# Minibinder mutations against tRNA uridine(34) hydroxylase

The target is a bacterial tRNA uridine(34) hydroxylase, possibly a single domain of it. Its site combines a lysine- and arginine-rich stretch with several phenylalanines and a few acidic residues.

Target sequence: MTTNRVKILNIAAYKFVALTGKRLIQLKKELNGLSKKSNLKGTILLSKEGINLFLAGPKKDIEIFWQCFLYHREFSGLTYKTSLSDRQPFKRMRVKIKDEIIPMDATLQPKQSNGTHLSPQELKRWLDEGRNITLLDTRNRFEVDFGTFKKARHLDIKSFRSFPDAAGKLDPELKEKPLVMFCTGGIRCEKATPLLQQQGFKQVYQLEGGILKYFEACGESHFEGECFVFDERISLNSQLAESGTAQCARCFKPVTVEEQQSPEFVPGVSCPDCAEK

Starting 75-residue helical minibinder: MTSEEEYDEAFALTFDAYWGDANEEQLKRAAELAKELVRRIKEGKSGFLPPFQNFVYKFAHFLHYFFPFLRPIFQ

All structures here are computed, and each verdict on binding comes from a predicted interface score rather than a measurement. Every candidate is built on the current lead, the best design so far, and compared with it. Mutations carry forward only when their candidate becomes the current lead.

## Candidate 1: H61N

What does H61N, in the binder's helix 3, do?

Result: It ranks level with the starting design, which remains the current lead. H61 rests against target A249 and F252. The smaller asparagine gives up F252 but hydrogen-bonds to the A249 backbone, while binder F62 picks up F252. These changes may offset each other.

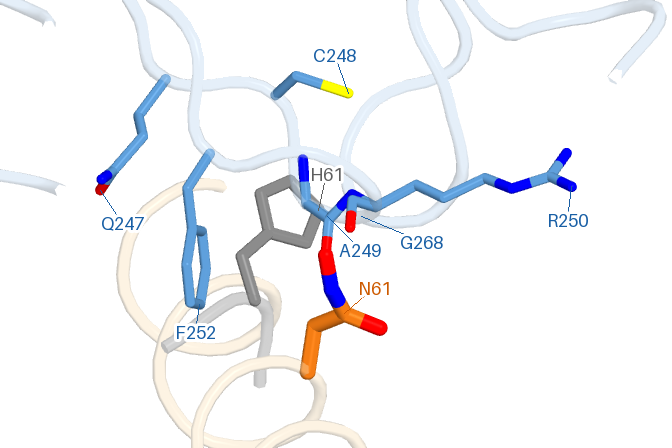
H61N near target A249 and F252, with the old side chain gray, the new one orange and target residues blue. Here and below, any dashes link polar atoms that lie close in one sampled model; only those that persist from model to model count as bonds in the text.

## Candidate 2: A12D and H61W

How does A12D in helix 1 fare alongside H61W in helix 3?

Result: The pair ranks higher and becomes the current lead. A12 only grazes target R94 and K96, whereas aspartate forms a salt bridge with R94. Tryptophan keeps target F252 and exchanges A249 for F146, K253 and P254. Both the complementary charge and the broader ring plausibly help, but neither is tested alone.

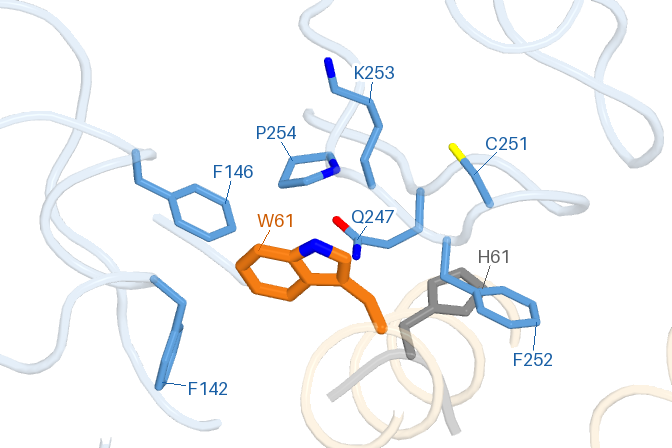
H61W with target F146, F252, K253 and P254.

## Candidate 3: F11Y and G20H

What follows from F11Y in helix 1 and G20H in the loop after it?

Result: The ranking hardly moves. Tyrosine keeps the contact F11 has with target R94 but loses F230. Histidine trades a backbone hydrogen bond to target R161 for one to the E100 backbone, and lies against K98 and P103. Binder D16 and D21 each lose a salt bridge, so gains and losses may cancel.

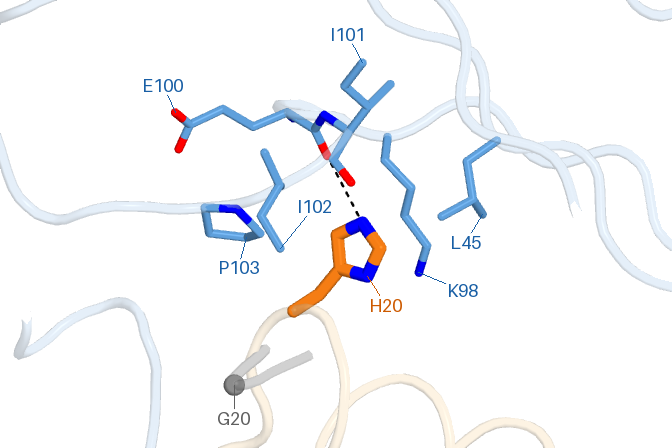
G20H near target K98, E100 and P103, with the old binder laid onto the new pose.

## Candidate 4: Y18Q

Where does Y18Q, in helix 1, place the design?

Result: It ranks far lower. Y18 nestles against target F142, E143, F228 and F230, hydrogen-bonds to E143 and makes a backbone hydrogen bond to N140. The glutamine variant cannot be placed reliably on the target, so its contacts are unknown. Glutamine can form hydrogen bonds, but probably cannot replace a ring among these phenylalanines.

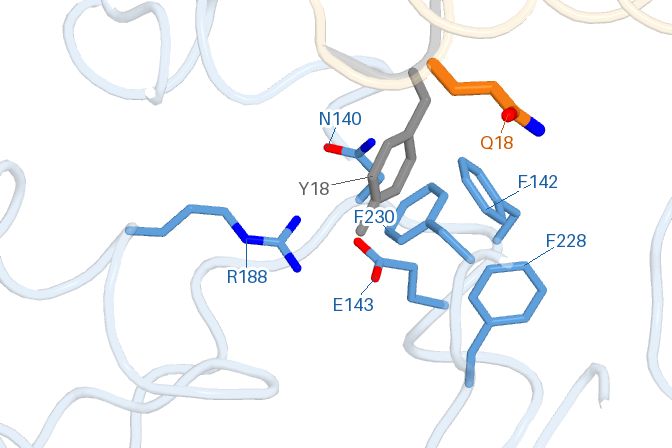
Y18Q with target F142, E143, F228 and F230.

## Candidate 5: E4I

Does E4I, near the start of helix 1, change the ranking?

Result: The candidate roughly ties with the current lead. E4 forms a salt bridge with target K91, while isoleucine finds no lasting partner. Binder Y7 gains a hydrogen bond to target E232. Either this compensates or the bridge contributes little.

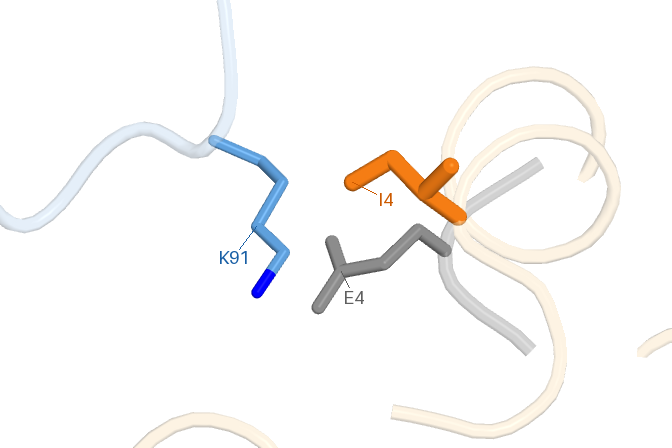
E4I beside target K91.

## Candidate 6: F15R

What is the effect of F15R in helix 1?

Result: By the score, there is little difference. F15 touches target T43, L45 and F230. Arginine loses L45 and puts a positive charge near target K96, whose salt bridge with binder D16 disappears. Binder F52 gains target P89, but the contacts do not readily explain the tolerance.

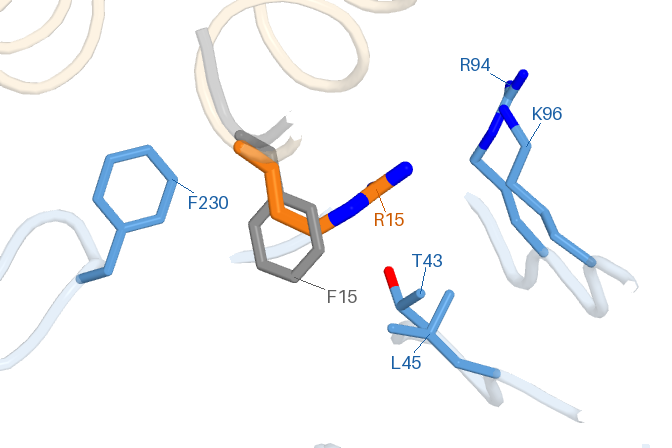
F15R with target T43, L45, K96 and F230.

## Candidate 7: Y57S

How does Y57S, in helix 3, compare?

Result: It ranks about the same. Tyrosine lies along target Q247, A249 and F252, whereas the much smaller serine touches only G268. The ring's packing seems to add little to predicted binding.

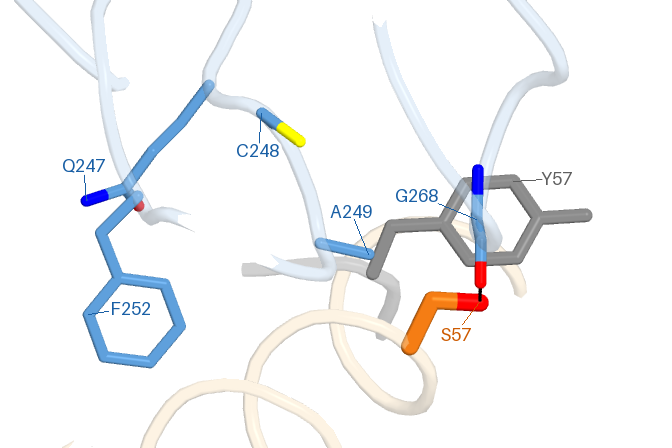
Y57S with target Q247, A249, F252 and G268.

## Candidate 8: D12W and P68W

What happens with D12W in helix 1 and P68W in helix 4?

Result: The pair is inferior by the score. W12 replaces the salt bridge to target R94 with packing against T43, F90, R92 and R94. Neither residue at binder position 68 holds a target contact. The binder shifts and its salt bridges rearrange: E4 loses target K91, and D16 moves from target K98 to R94. Bulk in place of charge at position 12 may be responsible, although removing a proline could also alter the binder's shape.

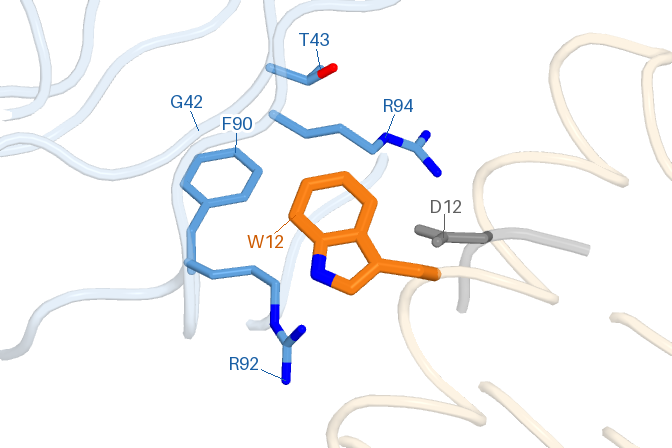
D12W with target T43, F90, R92 and R94.

## Candidate 9: Y18D

How does the design respond to Y18D in helix 1?

Result: It is far inferior by the score. No dependable binding arrangement emerges. Aspartate lacks the ring that meets target F142, F228 and F230, and would bring negative charge near E143. Since neutral glutamine also ranks far lower, loss of the tyrosine ring is the likelier shared cause.

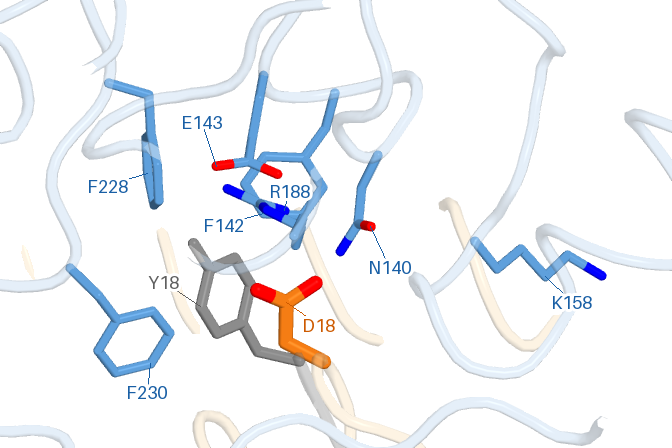
Y18D laid onto the earlier design's pose, near target F142, E143, F228 and F230.

## Candidate 10: N54F and F62I

What do N54F and F62I, both in helix 3, do together?

Result: They leave the ranking essentially unchanged. N54 skims target I234 and Q247, and phenylalanine merely brushes Q247. I62 retains the old ring's contact with target F142 and adds F230, while binder K58 gains a backbone hydrogen bond to target Q247. A branched hydrophobic side chain appears adequate at position 62, at least in this pairing.

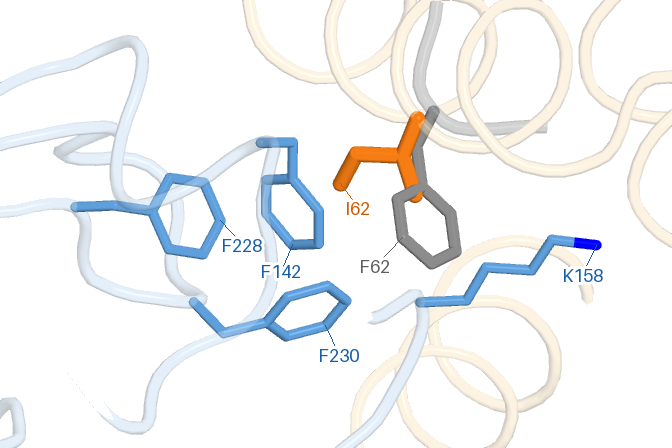
F62I with target F142, F228 and F230.

## Candidate 11: Y57N

Where does Y57N, in helix 3, rank?

Result: It comes out about even with the current lead. Asparagine gives up the tyrosine's contacts with target Q247, A249 and F252 and forms no stable replacements. Together with Y57S, this suggests the ring is dispensable.

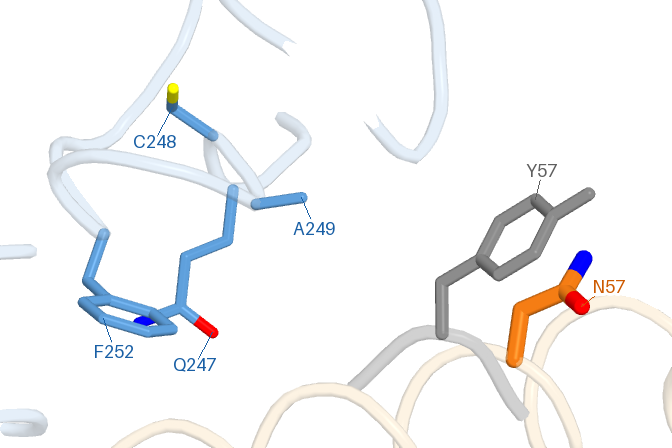
Y57N with target Q247, A249 and F252.

## Candidate 12: F52Y

Does F52Y, in helix 3, make a difference?

Result: The score is much the same. Both rings lean on target K91, and the added hydroxyl apparently finds no useful partner.

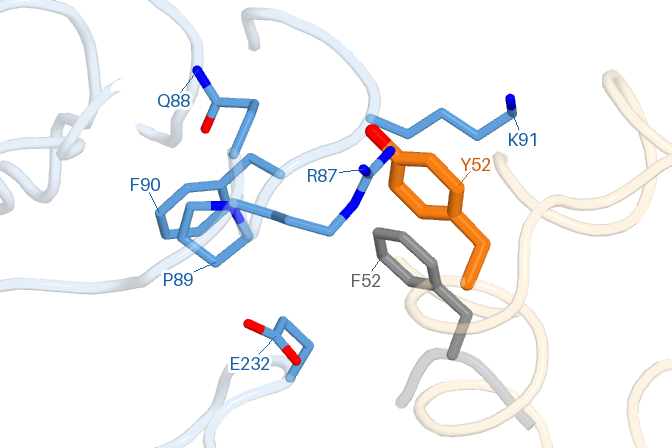
F52Y with target P89, F90, K91 and E232.

## Candidate 13: K58F

What comes of K58F in helix 3?

Result: It ranks far higher and becomes the current lead, keeping A12D and H61W. Lysine touches target F228 and I234. Phenylalanine holds both and adds F142 and F230, joining the aromatic cluster that binder Y18 also meets. A nonpolar ring probably suits this surface better than a charged amine, which is costly to remove from water. Elsewhere, binder K42, F52 and N54 gain contacts with target F252, P89 and Q247, respectively.

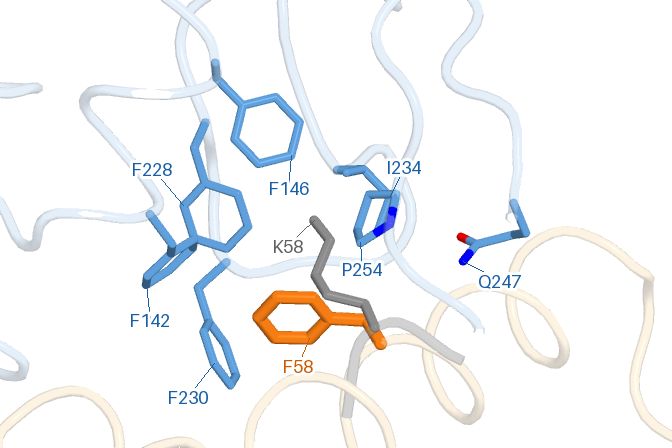
K58F with target F142, F228, F230 and I234.

## Candidate 14: E4R and D12K

How do E4R and D12K, both in helix 1, fare?

Result: Together they rank lower. Binder E4 and D12 form salt bridges with target K91 and R94, respectively, while their positive replacements scarcely reach this basic stretch. Lost attraction and added repulsion are plausible causes. The tolerance of E4I points toward position 12, though D12K is not tested alone.

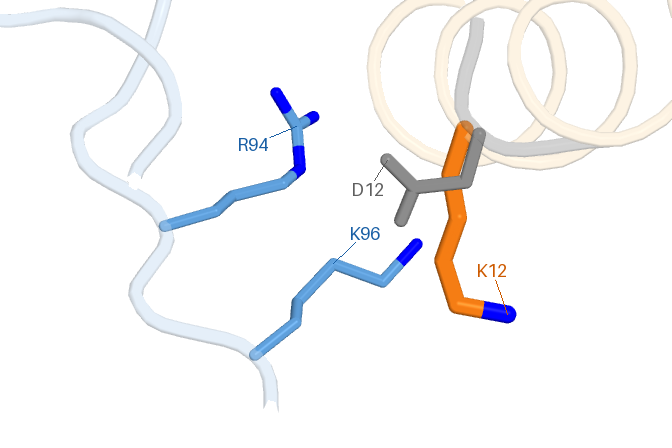
D12K with target R94 and K96.

## Candidate 15: F52T

What does F52T, in helix 3, bring?

Result: It is superior by the score and takes over as the current lead. Phenylalanine spreads across target P89, F90, K91 and E232. Threonine touches only K91 and E232, but hydrogen-bonds to both. Binder Y7 also gains a hydrogen bond to target E232, while binder E4 and F48 let go of target K91. Since F52Y changes little, the benefit probably depends on holding a hydroxyl close to the backbone.

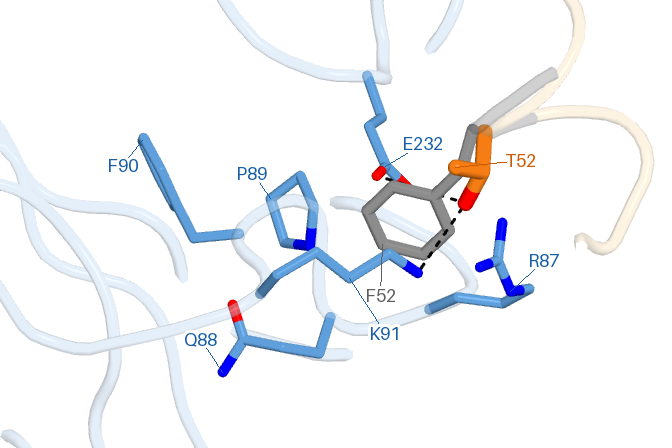
F52T with target P89, F90, K91 and E232.

## Candidate 16: D8E

How does D8E, in helix 1, affect the design?

Result: Its rank holds steady. Both acids lie against target R92 and form a salt bridge with R94. The longer glutamate adds a backbone hydrogen bond to R94, and binder K42 and N54 rearrange their contacts. Either length seems to serve.

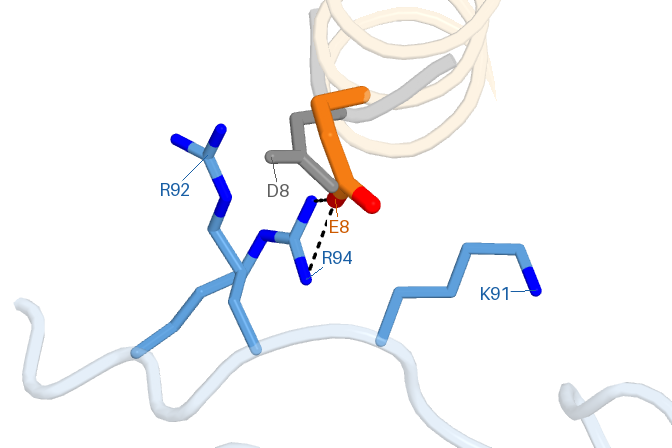
D8E with target K91, R92 and R94.

## Candidate 17: F55H

What happens with F55H in helix 3?

Result: It ranks lower than the current lead. Histidine keeps the phenylalanine's contacts with target F230, D231, E232 and I234 and adds a hydrogen bond to the D231 backbone, so contacts alone do not explain the drop. Burying a more polar ring may cost more than that bond returns.

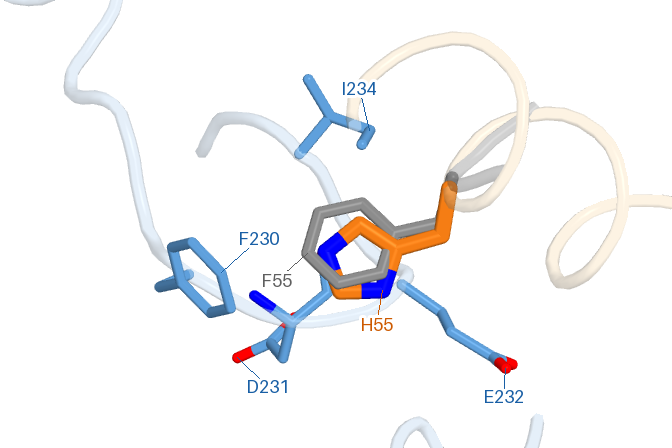
F55H with target F230, D231, E232 and I234.

## The design with A12D, F52T, K58F and H61W

Candidate 15 is the best overall. It ranks far higher than the starting design, and its interface is predicted with confidence.

Final sequence: MTSEEEYDEAFDLTFDAYWGDANEEQLKRAAELAKELVRRIKEGKSGFLPPTQNFVYFFAWFLHYFFPFLRPIFQ

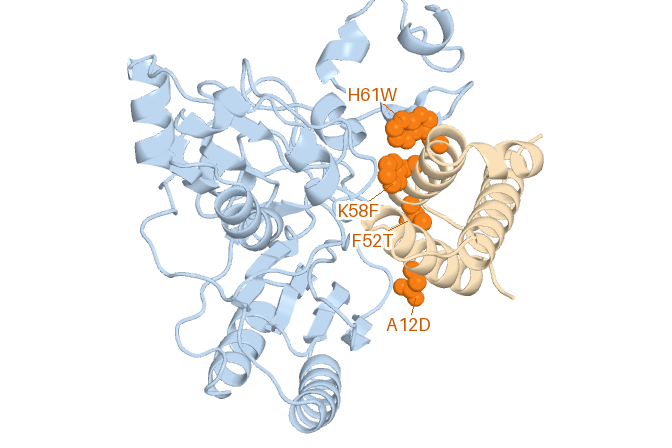
The whole final complex, with the target pale blue, the binder pale orange and side chains that differ from the start as orange spheres.

## What this target wants from a binder

The predictions most strongly favor aromatic rings against target F142, F228 and F230, supplied by binder Y18 and F58, with F55 alongside on target F230 and I234. Facing target R94, they favor an acid at binder position 12 and accept either acid at 8. Binder W61 covers target F252, K253 and P254, although its benefit is seen only together with D12. At binder position 52, threonine, which hydrogen-bonds to target K91 and E232, is preferred to a ring.

Binder positions 4, 15 and 57 tolerate the single mutations tried. The predictions argue against smaller polar residues at 18, histidine at 55 and lysine at 58. On the weaker evidence of paired mutations, they also disfavor bulk or positive charge at 12.